Side-chain changes in a nanobody against a Symploca SPOR domain-containing protein

The target is a SPOR domain-containing protein from an unclassified Symploca, and the sequence used may be just one domain of it. The site is the face of a helix, with an adjoining loop and a neighboring strand. The binder is a nanobody, numbered sequentially along its chain, as is the target. Every structure and binding outcome described here is computed, and none is measured.

Target sequence: MNELERQVYLQRLCPWCLIKPLPNMQRTVVGRFRTQNDAEGHMRALHSLMPTNNYIVVFDPAPNQGETSL

Starting nanobody: QVQLQESGGGLVQAGGSLTLSCAVSGLIGSIVAMGWFRQAPGKEREFVAAIFRSTGSTYYTDSVKGRFTISRDNAKNTVFLQMNSLKPEDTAVYYCAAVIELYDEETGRPILELYWGQGTQVTVSS

Structure prediction before any mutation:
């Protein structure tokens, strides 16, 4: 198994993706979580700390390895 | 009830370093995240850094990235802020904060509460 295939496999273990949207439809991946509950709990805590920042949770089980930071 | 006590503030020359500490007591098992905020004279309190208990994930405001590091001890009762390459713009009262998860006994829904320390003054002279 090459390194790219290994990284895709590991990302499938944590398919719940926490994203910070940026201007001009860009995004930054903040973290990945194994379950939706973990991702959403983390998101709620971030909103407590930084209430003006927007975070979203998306299901992304097989992200492209060449995906640029959004 | 949670109590937060900061220490480590003081006067330091620009380019210098300080380490802030925050000791936590009460409701320790309910802590989701801990962090630091700061308030300069005439400005609103702003987020500086946070660390999450379960994941160890850290977050920083842009103006401190690469200069400040948040950490906690193995007992998880103390959080630290290492401040390096300090600038006069970092002068502020620094507050420790904790995000506590509580449950509404009537609905069973989680409620997140922020608790604050009393603050410690950091002054950076040029």
């Amino acid at each position: 198994m090459n390194e790219l295939e290994r990284q895709v496999y590991l990302q499938r273990l944590c398919p719940w993706c926490l994203i910070k949207p940026l201007p001009n439809m860009q995004r930054t991946v903040v973290g990945r979580f194994r379950t939706q509950n973990d991702a959403e709990g983390h998101m709620r805590a971030l909103h407590s700390l930084m209430p003006t920042n927007n975070y979203i949770v998306v299901f992304d089980p097989a992200p492209n390895q060449g995906e640029t930071s959004l | 009830q949670v109590q937060l006590q900061e220490s480590g503030g003081g006067l330091v020359q620009a380019g210098g370093s300080l380490t802030l500490s925050c000791a936590v007591s009460g409701l320790i098992g309910s802590i989701v995240a801990m962090g630091w905020f700061r308030q300069a004279p005439g400005k609103e309190r702003e987020f500086v850094a946070a660390i999450f208990r379960s994941t160890g994930s850290t977050y920083y405001t842009d103006s401190v990235k690469g200069r400040f590091t948040i950490s906690r001890d193995n007992a998880k009762n103390t959080v630290f802020l290492q401040m390096n390459s300090l600038k006069p713009e970092d002068t502020a009262v620094y507050y420790c904060a904790a995000v506590i998860e509580l449950y509404d006994e009537e609905t069973g829904r989680p409620i997140l509460e922020l608790y604050w320390g009393q603050g410690t003054q950091v002054t950076v002279s040029s």

In the starting model, the binder's Phe37, Phe47 and Val99 gather around the target's Leu49, with Phe47 also reaching Met50. In CDR2, Phe52 lies across the target's His42, Ala45, Leu46 and Leu49, and Tyr59 meets Val30, His42 and Leu46. Leu112 of CDR3 rests against the target's Arg44 and Ala45. This design is the initial running best, and each mutant is made from, and compared with, the running best of the moment.

The first mutant changes isoleucine 100 to leucine in CDR3, where the isoleucine has no steady contact with the target. Predicted affinity stays about level, and the change is not kept. Leucine finds no partner either, so swapping these similar side chains probably goes unnoticed at the interface.

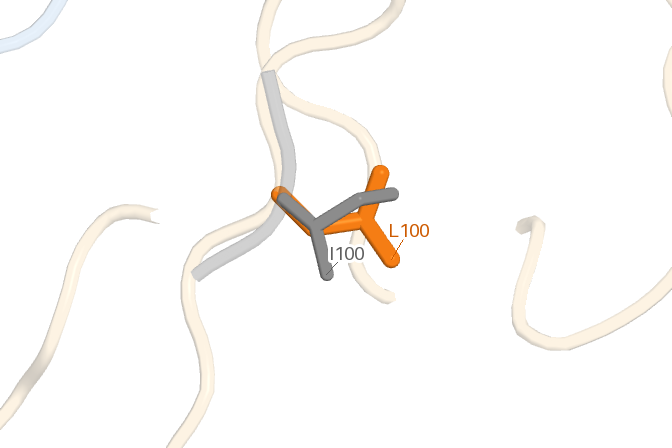
Isoleucine 100 to leucine, with the old side chain gray and the new one orange; target residues, blue in these close-ups, are too distant to appear here. Dashes in these pictures mark polar contacts in a single prediction; a bond that most other predictions lack is treated as absent in the text.

The next mutant combines serine 30 to arginine in CDR1 with tyrosine 59 to isoleucine in CDR2. The binder's Ser30 has no lasting contact, while Tyr59 lies against the target's Val30, His42 and Leu46 and hydrogen-bonds to His42. Predicted affinity falls sharply, and the binder can no longer be placed reliably. Losing the tyrosine's ring and hydroxyl is a plausible cause, but the arginine may share the blame.

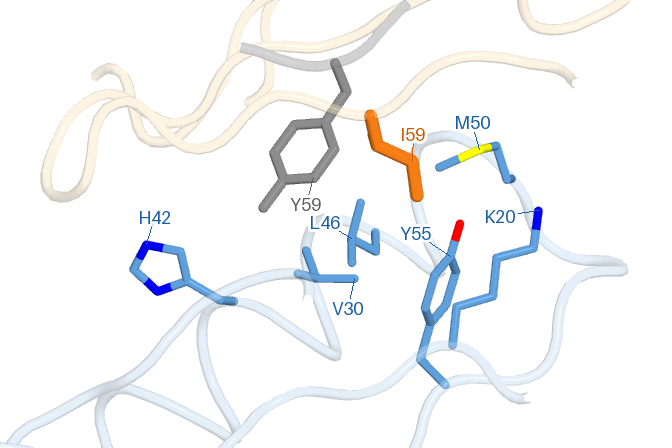
Tyrosine 59 to isoleucine, with target residues including Val30, His42 and Leu46.

Arginine 53 to leucine alters a CDR2 residue that makes no consistent contact with the target. The change is predicted to destabilize the complex greatly, leaving its arrangement uncertain. The contacts do not explain this, though the arginine might support the loop's shape.

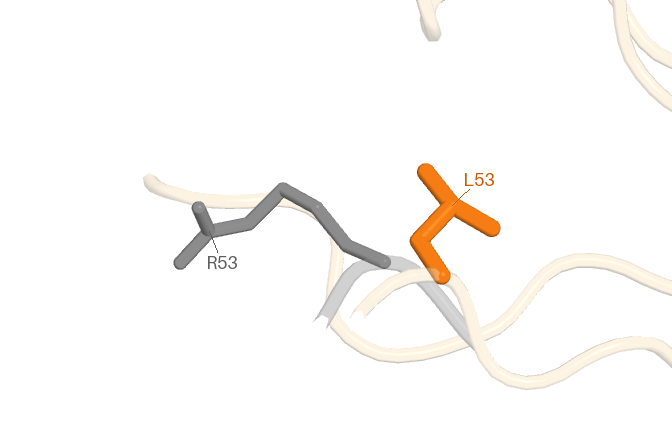
Arginine 53 to leucine, with no target residue near enough to be drawn.

Further along CDR2, threonine 55 to aspartate replaces a residue that only grazes the target's Phe33 and His42. Predicted affinity falls steeply, and no dependable binding position emerges. In this setting, a negative charge beside an aromatic ring may cost more in lost contact with water than it gains.

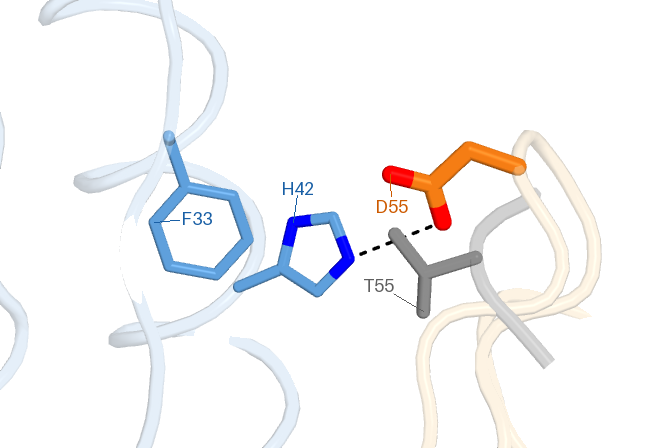
Threonine 55 to aspartate, beside the target's Phe33 and His42.

Tyrosine 59 to proline changes the binder residue that spans the target's Val30, His42 and Leu46. The complex is predicted to be strongly destabilized, with no trustworthy placement of the binder. Proline offers neither the ring's reach nor its hydroxyl, and may also distort the binder's backbone.

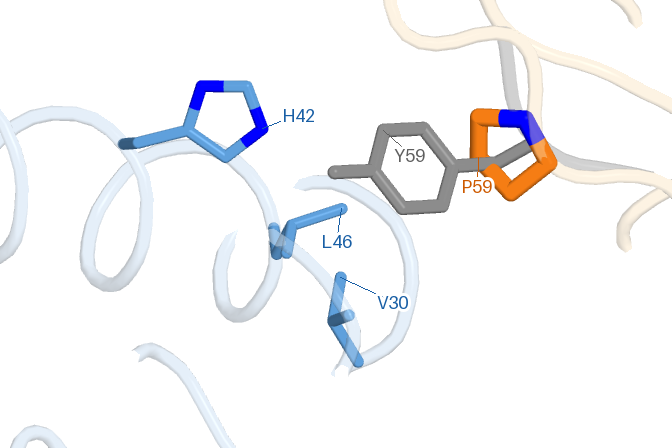
Tyrosine 59 to proline, overlaid on the earlier pose with the target's Val30, His42 and Leu46.

Alanine 33 to valine in CDR1 comes together with leucine 114 to arginine in CDR3. Both old residues brush the target's Leu49, and Leu114 also brushes Ser48. Predicted affinity rises, and this mutant becomes the running best. Val33 now presses against Leu49, while Arg114 lies along the target's Leu49 and Pro51 and hydrogen-bonds to the Leu49 backbone. Carbonyls at the end of a helix often lack partners, which may suit a long, positively charged donor, though either change could account for the gain. Nearby, the binder's Phe37 picks up Met50, Leu112 trades Ala45 for Ser48, and Phe47 and Phe52 let go of Leu49.

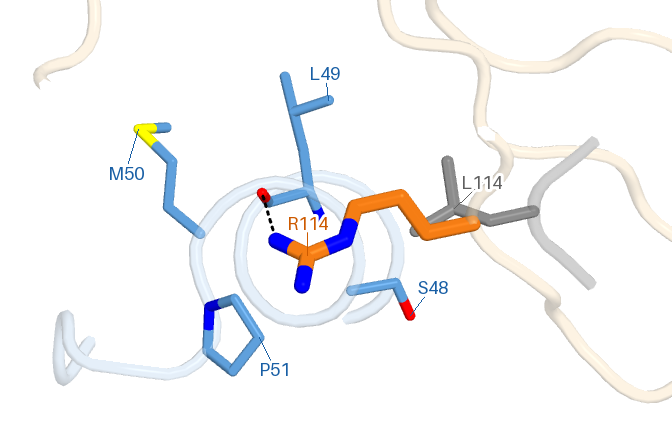
Leucine 114 to arginine, with the target's Ser48, Leu49, Met50 and Pro51.

In CDR3, valine 99 to isoleucine adds a carbon to a side chain that sits against the target's Ser48 and Leu49. This is predicted to destabilize the complex. Isoleucine touches the same residues, so the contacts give no clear reason; the space may already be full with valine.

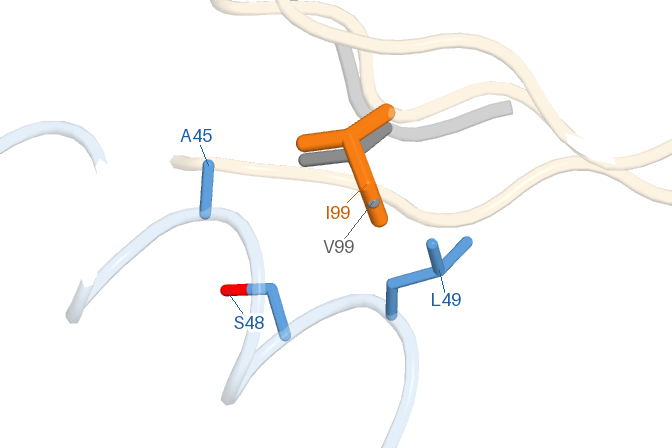
Valine 99 to isoleucine, near the target's Ala45, Ser48 and Leu49.

Another mutant pairs alanine 50 to leucine in CDR2 with arginine 114 to tyrosine. The binder's Ala50 lightly touches the target's Leu49, and Arg114 contacts Leu49 and Pro51 and bonds to the Leu49 backbone. There is a large fall in predicted affinity, and the binder's position becomes uncertain. Leucine may crowd Leu49, or the rigid tyrosine may miss the backbone bond; the two effects cannot be separated.

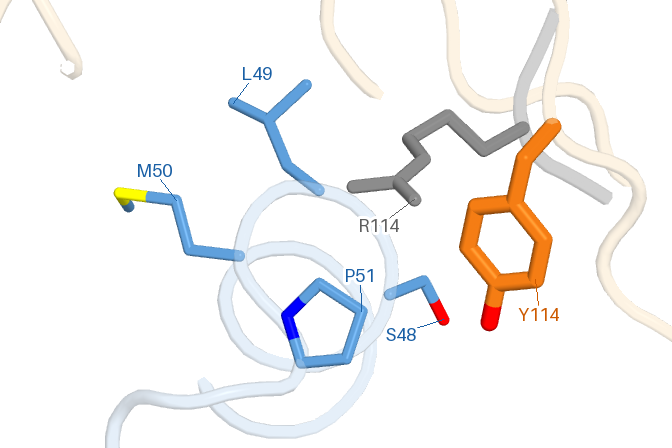
Arginine 114 to tyrosine, overlaid on the earlier pose with the target's Ser48, Leu49, Met50 and Pro51.

Valine 33 to tyrosine and leucine 112 to phenylalanine introduce aromatic rings in CDR1 and CDR3. Val33 contacts the target's Leu49, and Leu112 contacts Arg44 and Ser48. The pair is predicted to destabilize the complex severely, and no reliable arrangement is found. One or both rings may be too bulky to fit against the helix.

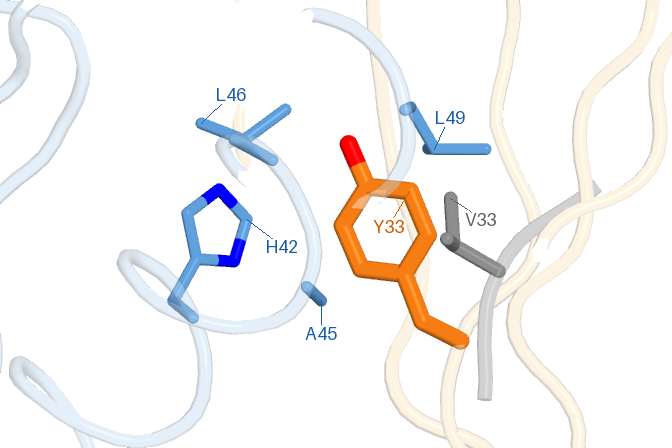
Valine 33 to tyrosine, with the target's His42, Ala45, Leu46 and Leu49.

In CDR2, serine 54 to arginine accompanies threonine 55 to aspartate. Ser54 has no steady partner, and Thr55 skims the target's His42. Together they are predicted to stabilize the complex, and both enter the running best. Arg54 forms a salt bridge with the target's Asp38, and Asp55 hydrogen-bonds to His42. The same aspartate fared badly alone, so the arginine may offset its charge next to an acidic target residue. However, the binder has also gained Val33 and Arg114 since that test.

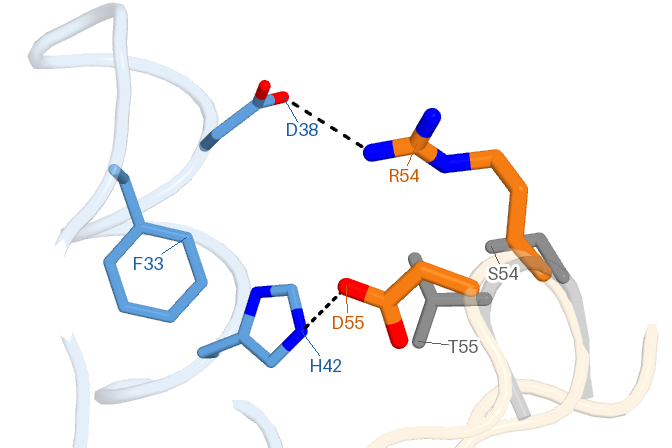
Serine 54 to arginine and threonine 55 to aspartate, with the target's Phe33, Asp38 and His42.

Arginine 114 to isoleucine replaces the binder side chain that meets the target's Pro51 and bonds to the Leu49 backbone. Predicted affinity falls a long way. Isoleucine still touches Leu49 but has neither the hydrogen bond nor the Pro51 contact, and the binder's Leu112 loses the target's Ser48. Hydrophobic contact alone appears to be a poor substitute for arginine's reach and polar tip.

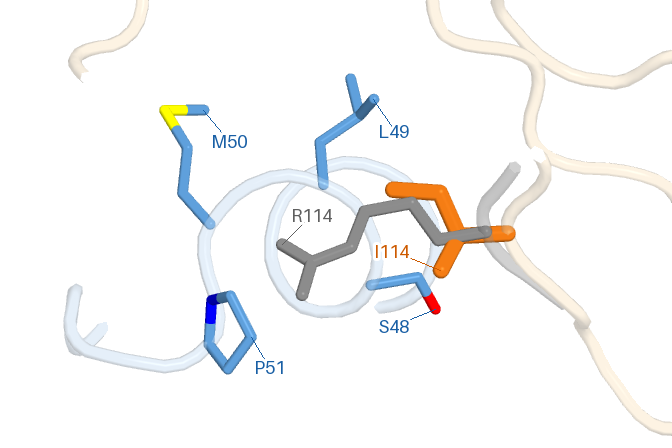
Arginine 114 to isoleucine, with the target's Ser48, Leu49, Met50 and Pro51.

Tyrosine 59 to proline is next combined with valine 99 to proline. In the running best, Tyr59 rests on the target's Val30 and Leu46, and Val99 on Ser48 and Leu49. The complex is predicted to be heavily destabilized, without a credible binding position. Proline at 59 was already damaging alone, so this says little about proline at 99.

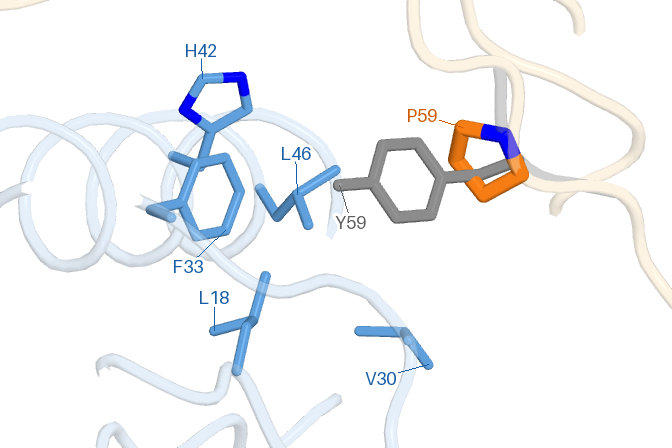
Tyrosine 59 to proline, overlaid on the earlier pose with the target's Leu18, Val30, Phe33, His42 and Leu46.

Arginine 114 to histidine puts a polar ring in place of the chain that runs along the target's Leu49 and Pro51. Predicted affinity falls markedly. Histidine keeps contact with Leu49 and bonds to the backbone of the target's Ser48, but lacks the Leu49 hydrogen bond and the Pro51 contact. Evidently not just any backbone bond will do, and arginine's length or charge probably matters.

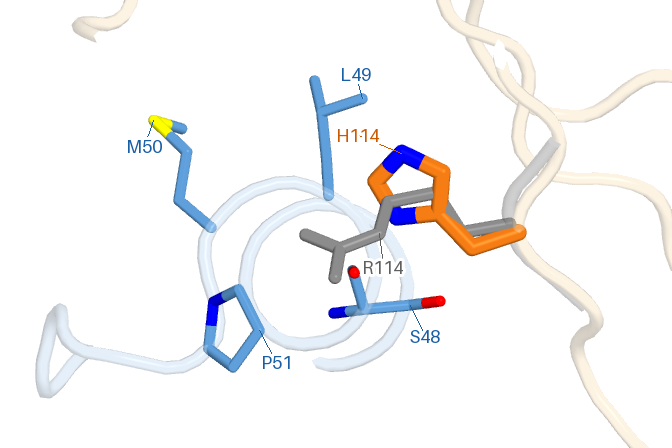
Arginine 114 to histidine, with the target's Ser48, Leu49, Met50 and Pro51.

Serine 57 to asparagine changes a CDR2 residue in glancing contact with the target's His42. Predicted affinity is essentially unchanged, and the running best stands. Asparagine does hydrogen-bond to His42, but an exposed bond may merely replace one made with water.

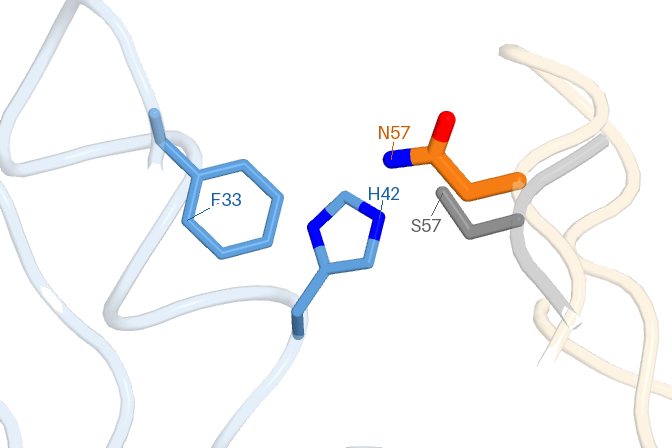
Serine 57 to asparagine, beside the target's Phe33 and His42.

Aspartate 55 to alanine is tried with leucine 112 to proline. The binder's Asp55 hydrogen-bonds to the target's His42, and Leu112 lies against Arg44 and Ser48. These changes are predicted to destabilize the complex. Ala55 only brushes His42 and Pro112 only brushes Ser48, although the binder's Ser57 gains a bond to His42. Either lost interaction could explain the result.

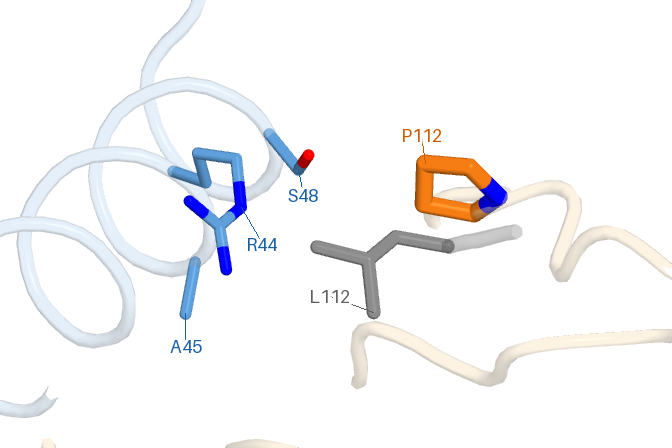
Leucine 112 to proline, with the target's Arg44, Ala45 and Ser48.

Within CDR2, alanine 50 to isoleucine joins phenylalanine 52 to glutamine. The binder's Ala50 just reaches the target's Leu49, while Phe52 covers His42, Ala45 and Leu46. Predicted affinity falls drastically, and the model cannot settle on a placement. Glutamine may be a poor cover for this largely nonpolar patch, and isoleucine may crowd Leu49, but neither is tested alone.

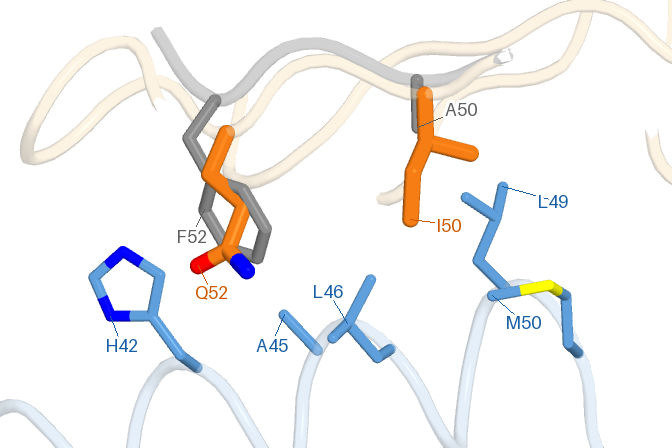
Alanine 50 to isoleucine and phenylalanine 52 to glutamine, overlaid on the earlier pose with the target's His42, Ala45, Leu46, Leu49 and Met50.

Valine 33 to alanine restores the starting residue where the binder's valine presses on the target's Leu49. Predicted affinity falls. Alanine makes only faint contact with Leu49, and a new bond from the binder's Arg114 to the target's Ser48 backbone does not compensate. This single change shows that the valine contributes in its own right, probably by filling a small gap.

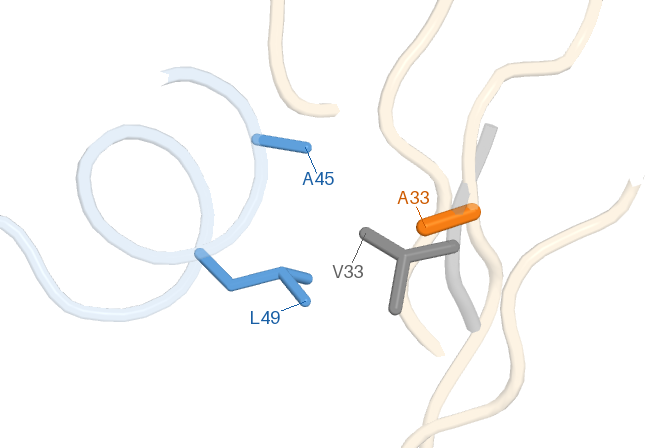
Valine 33 to alanine, with the target's Ala45 and Leu49.

Serine 57 to isoleucine places a branched hydrocarbon where the binder's serine grazes the target's His42. The change is predicted to stabilize the complex and is carried into the running best. Ile57 settles against the target's Phe33 and His42, while the binder's Tyr59 gains Leu18 and recovers its hydrogen bond to His42. Since asparagine made no real difference here, covering these rings seems more useful than adding a polar bond.

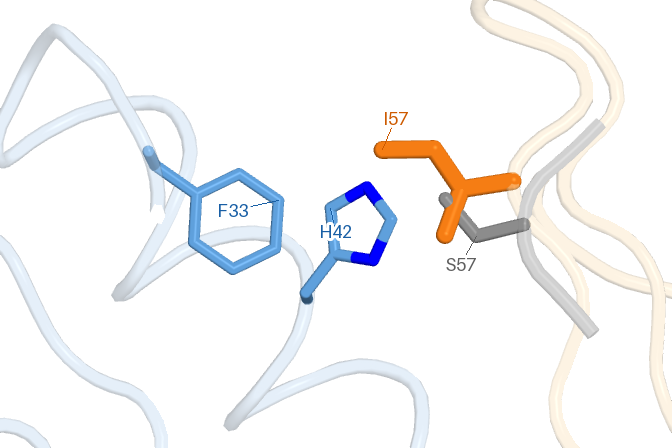
Serine 57 to isoleucine, beside the target's Phe33 and His42.

Tyrosine 59 to lysine replaces a binder ring that now touches the target's Leu18, Val30, His42 and Leu46 and hydrogen-bonds to His42. Predicted affinity falls. Lysine touches Val30 and bonds to its backbone, and the binder's Val33 gains the target's Ala45, but position 59 loses its other partners. A narrow, flexible chain probably cannot cover this broad patch as the ring does.

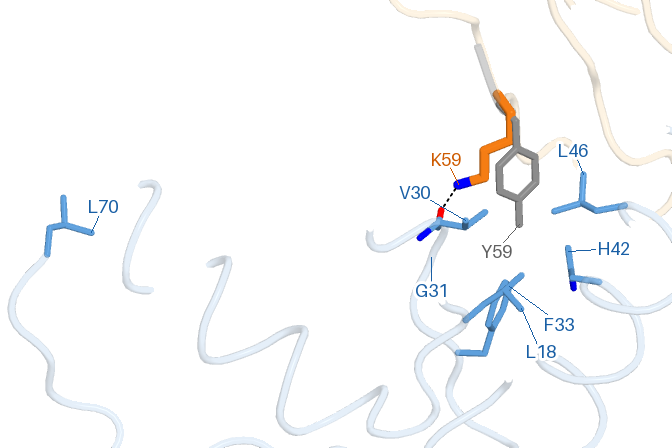
Tyrosine 59 to lysine, with target residues including Leu18, Val30, His42 and Leu46.

The best design overall carries alanine 33 to valine, serine 54 to arginine, threonine 55 to aspartate, serine 57 to isoleucine and leucine 114 to arginine. Its predicted affinity is far above that of the start, and its modelled interface is moderately confident.

Final nanobody: QVQLQESGGGLVQAGGSLTLSCAVSGLIGSIVVMGWFRQAPGKEREFVAAIFRRDGITYYTDSVKGRFTISRDNAKNTVFLQMNSLKPEDTAVYYCAAVIELYDEETGRPILERYWGQGTQVTVSS

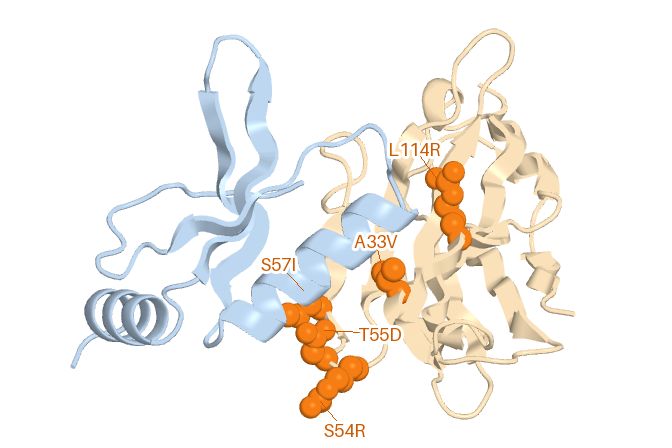
The whole final complex, with the target pale blue, the binder pale orange and the side chains that differ from the start as orange spheres.

The predictions favor a close hydrophobic fit around the target's Leu49 and Met50, supplied by the binder's Val33, Phe37, Phe47 and Val99. Size matters here, since alanine seems too small at 33 and isoleucine too large at 99. At the end of the helix they favor arginine at binder position 114, reaching the target's Pro51 and the Leu49 backbone, with Leu112 alongside on Arg44 and Ser48.

Around the target's His42, they favor tyrosine at binder position 59, isoleucine at 57 and the retained Phe52, which together also cover the target's Leu18, Val30, Phe33, Ala45 and Leu46. The binder's Asp55 adds a hydrogen bond to His42 but is favored only in designs that also carry Arg54, whose salt bridge to the target's Asp38 does not persist in the final model.

The predictions argue against replacing the binder's Tyr59 or Arg114, and against leucine in place of Arg53 despite that residue's lack of contacts. Larger residues at binder position 50, rings at 33 and 112, glutamine at 52 and proline at 99 or 112 are also suspect, though each is seen only alongside another change.